# Substitutions in a minibinder for a HigA antidote protein

The target is a HigA-family addiction module antidote protein from Pseudomonadota.

Target sequence: MTIRRQDVDAGRIDFKDMMRGSRKVYLPHPGRILMQEWLEPLDISAYRLAHELAVPLSRISAILNGKRSISADTALRLARFFSTSPNLWLGLQQAYDLDQERRLSGRQIESAVHPLGREAA

Starting binder: SKEDEEELRELEQLFKEHFKQMVEAIIRLQSSSSGEEAAEAQQQITRNLQTLLILMWNIRHLRRKIAKQ

Backbone model:
Amino acid sequence: MTIRRQDVDAGRIDFKDMMRGSRKVYLPHPGRILMQEWLEPLDISAYRLAHELAVPLSRISAILNGKRSISADTALRLARFFSTSPNLWLGLQQAYDLDQERRLSGRQIESAVHPLGREAA
Amino acid sequence: SKEDEEELRELEQLFKEHFKQMVEAIIRLQSSSSGEEAAEAQQQITRNLQTLLILMWNIRHLRRKIAKQ
């Protein structure tokens, strides 16, 4: 068996539809989404969330303020508490991380690294 | 602005499209006959939900921007 490219890509968010038109869609840190779509509507404080997840308040606060990534450990805890898949959180983090890195280093990477199949041998 | 209102309509259309895709994936999950088909449908549902959450963030922020104009 050979790992196919499409199998590797199965969990990624497809941004092509989101890039239509003249403007790019803004990709927020997943902590902002967590605050806006879960904590605010459910009236759950950062303090209560940290307690329910059994993690330090400082971890939750940093995530909600966009200073810290959602790790696999945090994703599993969020998934259990909110009855989501862990991949919901990890995919949002992956999308944010890729977007940030493209903005910071995209040109440099494209200049430094060339696709296989052009002078690869 | 006029550009912002056009962008909002575009985002709302994308939301509808991805929501429809998610509903279709839910139907495929419910009718799946194998664990592989079910896993693929579940992965698609998760991807649709991720996209919808990002779109909702953008829609809400753009609506606030327009309301301040």

Every structure and every change in binding here is a computed prediction, not a measurement.

## The two binder helices and the target's loops

Q: What happens to binding when the binder carries Glu7 to Thr, Glu10 to Arg and Gln21 to Leu?

A: Predicted binding stays about level, so the starting design remains the running best. Binder position 7 trades a salt bridge with target Arg23 for a hydrogen bond. The pose shifts, the new Leu21 meets target Val8, and the new Arg10 finds no steady partner.

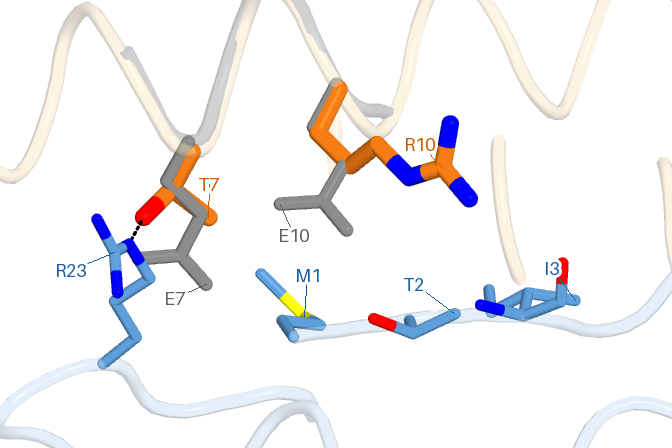
Glu7 to Thr and Glu10 to Arg near target Arg23, with the old binder overlaid on the new pose, old side chains gray, new ones orange and target residues blue. The close-ups each come from a single predicted structure, whose polar contacts are dashed; a bond that most other predictions lack is treated as absent in the text.

Q: True or false: with Gln21 to Asn, Gln43 to Phe and Ile54 to Ala, the binder falls behind the running best.

A: True; it is predicted to bind far less well, and no reliable pose emerges. Of the three original residues, only Ile54 has steady contacts, with target Phe15 and Leu92. Shortening it may leave a hydrophobic gap, though this step cannot isolate the cause.

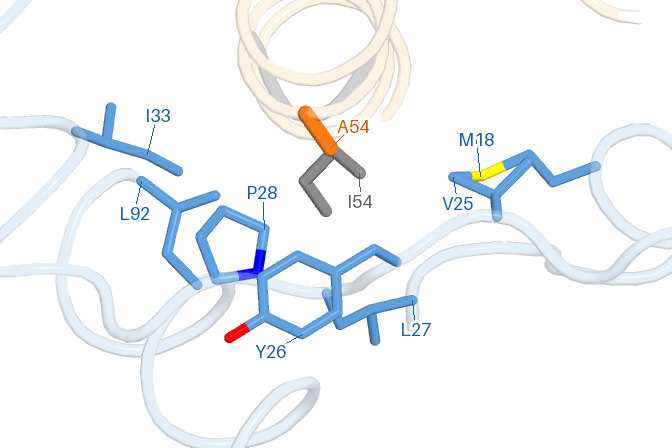
Ile54 to Ala, overlaid on the earlier pose, near target Leu27, Pro28 and Leu92.

Q: Weaker or stronger: the binder with Glu7 to Phe?

A: Stronger, by prediction, and it becomes the running best. The salt bridge with target Arg23 gives way to packing against target Met19, Arg23 and Lys24. Arginine and lysine have long hydrocarbon stems, and covering these with a ring may be worth more than an exposed charge pair.

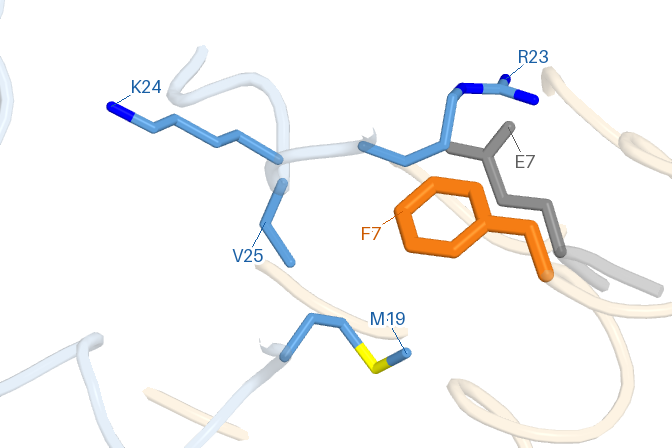
Glu7 to Phe beside target Met19, Arg23 and Lys24.

Q: Is the Leu11 to Tyr variant a poorer binder than the running best?

A: Yes, it is modelled as poorer. The binder's leucine rests against target Met19, whereas tyrosine only grazes target Met18 and Val25. The larger, more polar side chain seems to fit less snugly.

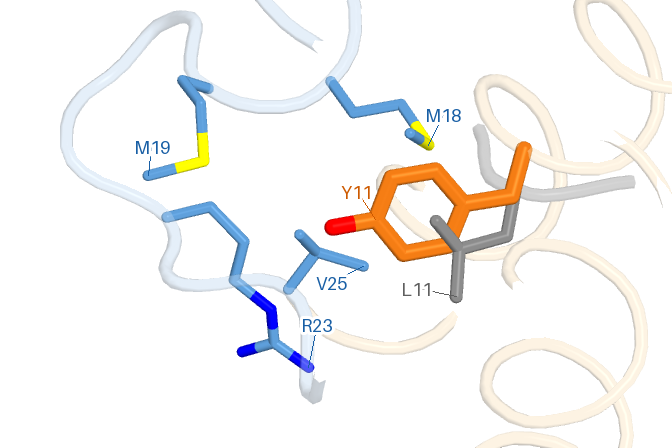
Leu11 to Tyr near target Met18, Met19 and Val25.

Q: Do Gln21 to Ala and Gln50 to Ile in the binder improve recognition of the target?

A: Yes, predicted recognition improves, and both are carried forward. In the binder's second helix, Ile50 gives up glutamine's hydrogen bonds to the backbone of target Asn87 and Leu88 but still covers target Leu88, Gly91 and Leu92, a nonpolar patch that plausibly suits it. Ala21 meets target Val8, and as the pose shifts, binder Glu6 and Glu10 pair with target Arg20. Neither substitution can claim the gain alone.

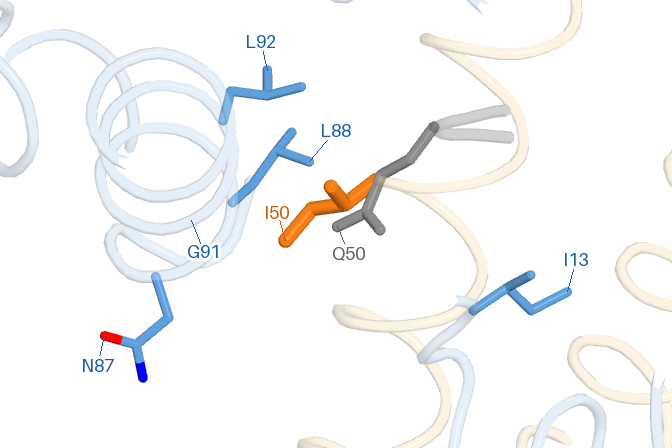
Gln50 to Ile against target Leu88, Gly91 and Leu92.

## Charged edges and the middle of the interface

Q: Good or bad for binding: Glu3 to Lys with Glu6 to Met in the binder?

A: Neither, as predicted, and the running best stands. The two glutamates' salt bridges, to target Arg23 and Arg20 respectively, disappear, while binder Glu10 switches from Arg20 to Arg23. These charge pairs appear easy to rearrange.

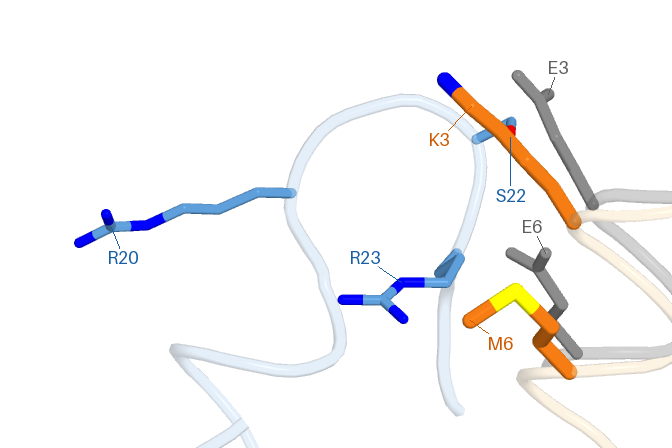
Glu3 to Lys and Glu6 to Met near target Arg20, Ser22 and Arg23.

Q: What happens when the binder carries Glu10 to Met, Ile50 to Asp and Thr51 to His?

A: Predicted binding deteriorates sharply, leaving no trustworthy pose. Aspartate would bring a charge against target Leu88 and Leu92, where shedding its water is costly. That is a likely cause, but the step also replaces Glu10, which pairs with target Arg20, and Thr51, which hydrogen-bonds to the backbone of target Gly11.

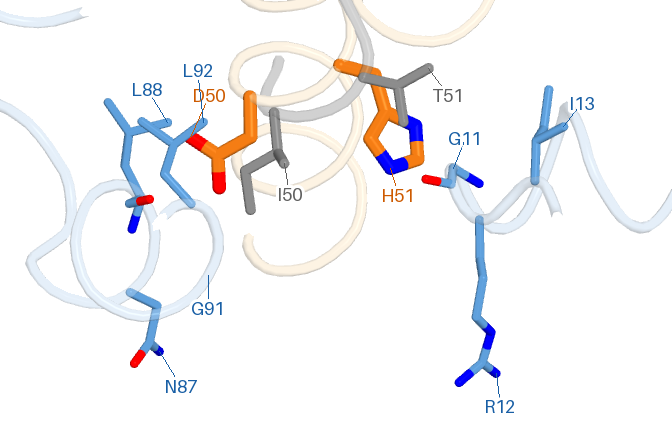
Ile50 to Asp and Thr51 to His, overlaid on the earlier pose, near target Gly11, Leu88 and Leu92.

Q: True or false: with Glu10 to Arg, Arg47 to Val and Thr51 to Asn, the binder no longer matches the running best.

A: False; it is expected to bind about as well, and is not kept. Binder Arg10 lies on target Met18 instead of pairing with Arg20, and Asn51 lacks the hydrogen bond to target Gly11. Valine at binder position 47 removes a positive charge near target Arg12, which may offset those losses.

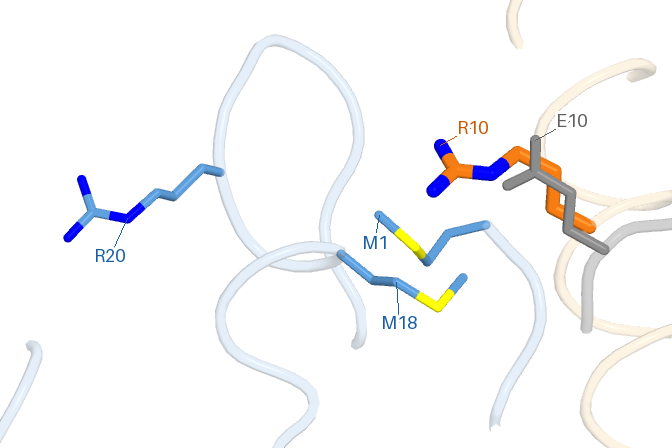
Glu10 to Arg near target Met18 and Arg20.

Q: Weaker or stronger: the binder with Phe7 to Ile?

A: Weaker, in the prediction. Phenylalanine spans target Arg23 and Lys24, while isoleucine reaches only Arg23. Being hydrophobic is apparently not enough here; the ring's breadth seems to matter.

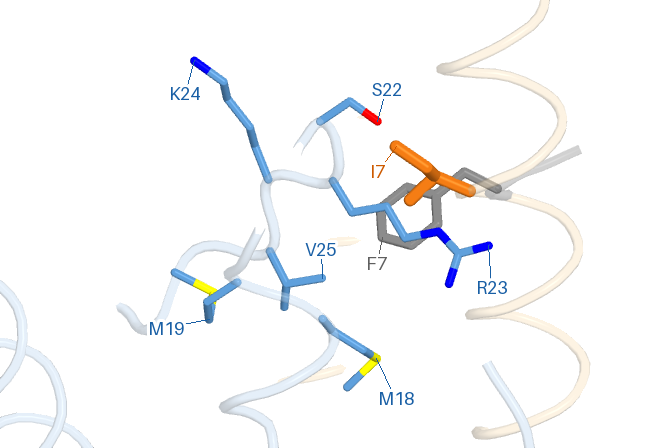
Phe7 to Ile beside target Arg23 and Lys24.

Q: Is the variant with Glu17 to Phe and Arg64 to Lys a poorer binder?

A: No, it is computed to be roughly equivalent, and the running best stays. Binder position 17 loses its contact with target Val8, and position 64 has no lasting contact either way. Neither seems to bear much load.

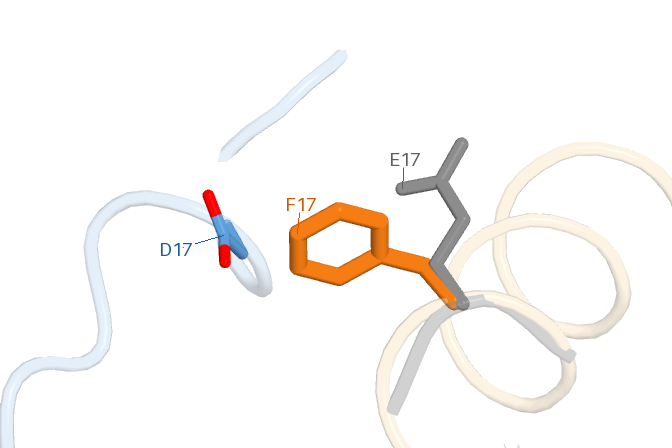
Glu17 to Phe near target Asp17, with the old binder overlaid on the new pose.

## The second helix's far end and the first helix's surface

Q: Do Met56 to Arg, Trp57 to Val and His61 to Met in the binder improve recognition?

A: Yes, modelled recognition improves, and all three join the running best. Arg56 forms a salt bridge with target Glu37, which methionine only brushes. Val57 keeps tryptophan's contacts with target Tyr26 and Pro28 but gives up Arg32 and Gln36. Met61 lies against target Tyr26, where histidine has no steady contact, and binder Ile54 gains target Pro28. The salt bridges to target Arg20 vanish, as does the contact between binder Phe7 and target Lys24. Better charge matching and packing may both contribute, but their shares are unknown.

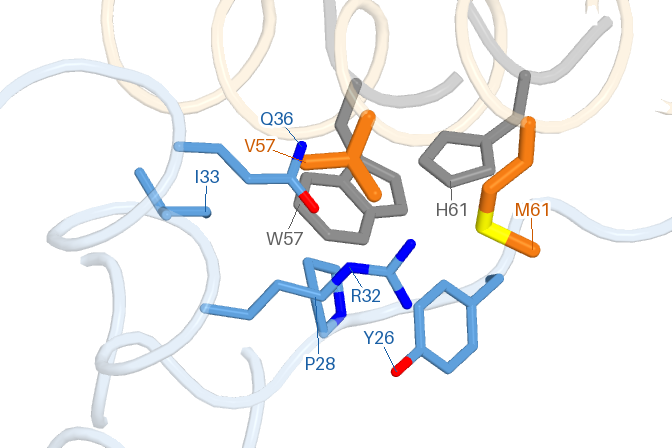
Trp57 to Val and His61 to Met near target Tyr26, Pro28, Arg32 and Gln36.

Q: Good or bad for binding: Arg9 to Ala in the binder?

A: Neither; predicted binding hardly moves, and Arg9 stays. Neither side chain holds a contact with the target, so there is little to gain or lose.

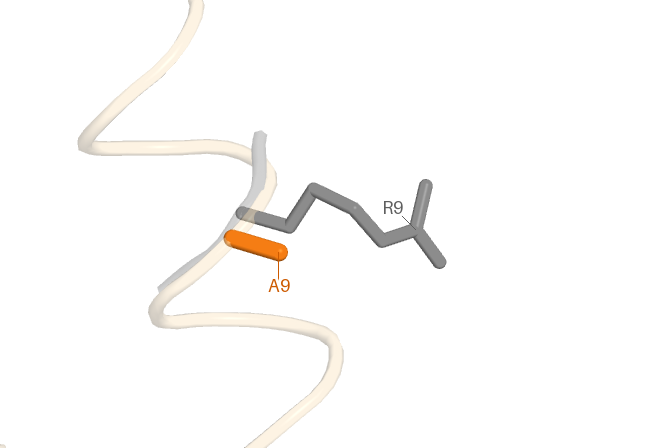
Arg9 to Ala, with no target residue close enough to draw.

Q: What happens when the binder carries Lys16 to Asp and Glu17 to Phe?

A: Binding is expected to stay about level, and the pair is not kept. Binder position 16 remains out of contact. This time Phe17 settles against target Arg5 and Val8, so an added contact need not bring a predicted gain.

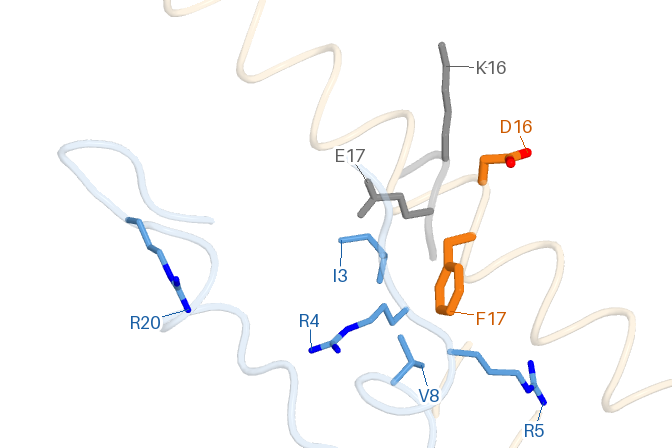
Glu17 to Phe and Lys16 to Asp near target Arg5 and Val8.

## Along the contact face

Q: True or false: with Phe7 to Tyr, Met22 to Lys and Thr51 to Pro, the binder falls behind the running best.

A: True, it is predicted to bind less well. Binder Tyr7 adds hydrogen bonds to the backbone of target Arg23 and Lys24, Pro51 meets target Met18, and Lys22 has no steady partner. These contacts do not explain the decline. Proline may strain the second helix, since it lacks a backbone NH, but it is not tested alone.

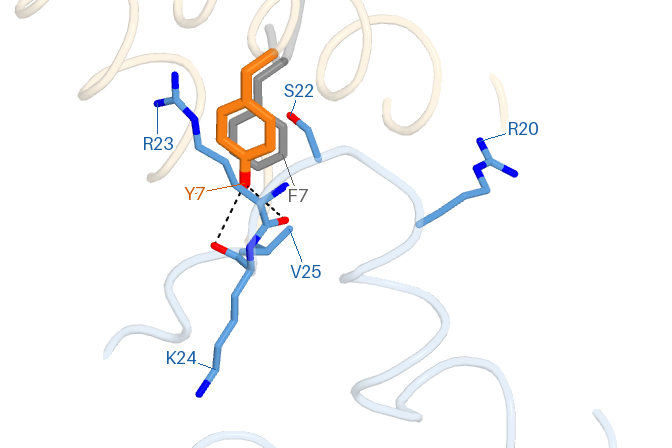
Phe7 to Tyr beside target Arg23 and Lys24.

Q: Weaker or stronger: the binder with Leu11 to Phe and Arg60 to Glu?

A: Weaker, as modelled. Binder Phe11 makes fuller contact with target Val25, but Glu60 loses the salt bridge to target Glu37 and only skims target Gln36. The charge reversal is a plausible cause, although an aromatic ring at position 11 also fares poorly in the earlier tyrosine step.

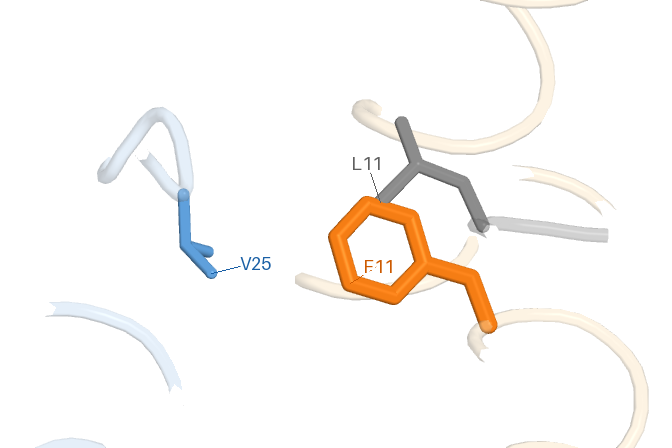
Leu11 to Phe beside target Val25.

Q: Is the Ile54 to Arg variant a poorer binder than the running best?

A: Yes, a poorer one by prediction. Isoleucine nestles among target Leu27, Pro28 and Leu92. Arginine keeps Pro28, reaches target Phe15 and Ala95, and forms a salt bridge with target Asp99. However, the pose shifts, and binder Thr46 and Ile50 both come off target Leu88. The new charge pair apparently cannot repay the lost hydrophobic fit.

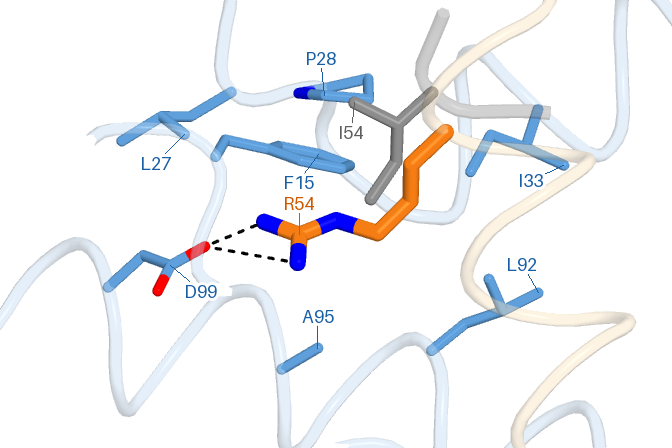
Ile54 to Arg among target Phe15, Leu27, Pro28, Leu92 and Asp99.

## What the target asks of a binder

The overall best design carries Glu7 to Phe, Gln21 to Ala, Gln50 to Ile, Met56 to Arg, Trp57 to Val and His61 to Met. It is predicted to bind far better than the starting design, with a confidently modelled interface.

Final binder: SKEDEEFLRELEQLFKEHFKAMVEAIIRLQSSSSGEEAAEAQQQITRNLITLLILRVNIRMLRRKIAKQ

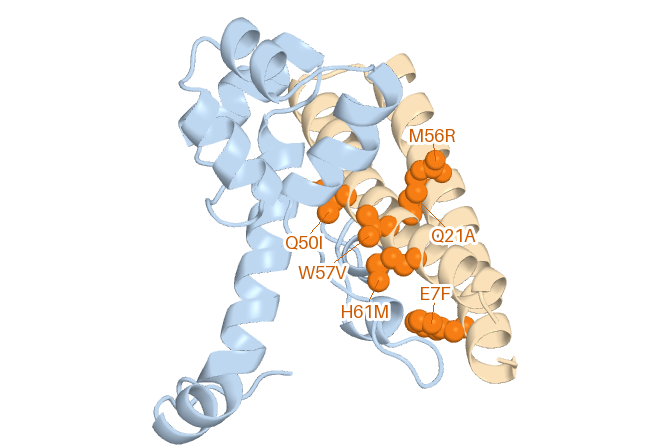
The final complex, with the target pale blue, the binder pale orange and side chains that differ from the start as orange spheres.

The predictions favor a largely nonpolar face on the binder's second helix. Leu49 and Ile50 cover target Leu88, Leu53 meets target Ile33 and Trp38, and Ile54 fits among target Leu27, Pro28 and Leu92. Farther along, binder Val57 and Met61 lie against target Tyr26, whose backbone hydrogen-bonds with binder Asn58. Arginines at binder positions 56 and 60 complement target Glu37.

On the first helix, the predictions favor phenylalanine at position 7, against target Arg23, and leucine over tyrosine at 11. Changes at binder positions 9, 16, 17 and 64 make little predicted difference.

They argue against arginine at binder position 54 and isoleucine at 7. Less certainly, since these appear only in combined steps, they suggest avoiding aspartate at 50, proline at 51, alanine at 54 and glutamate at 60.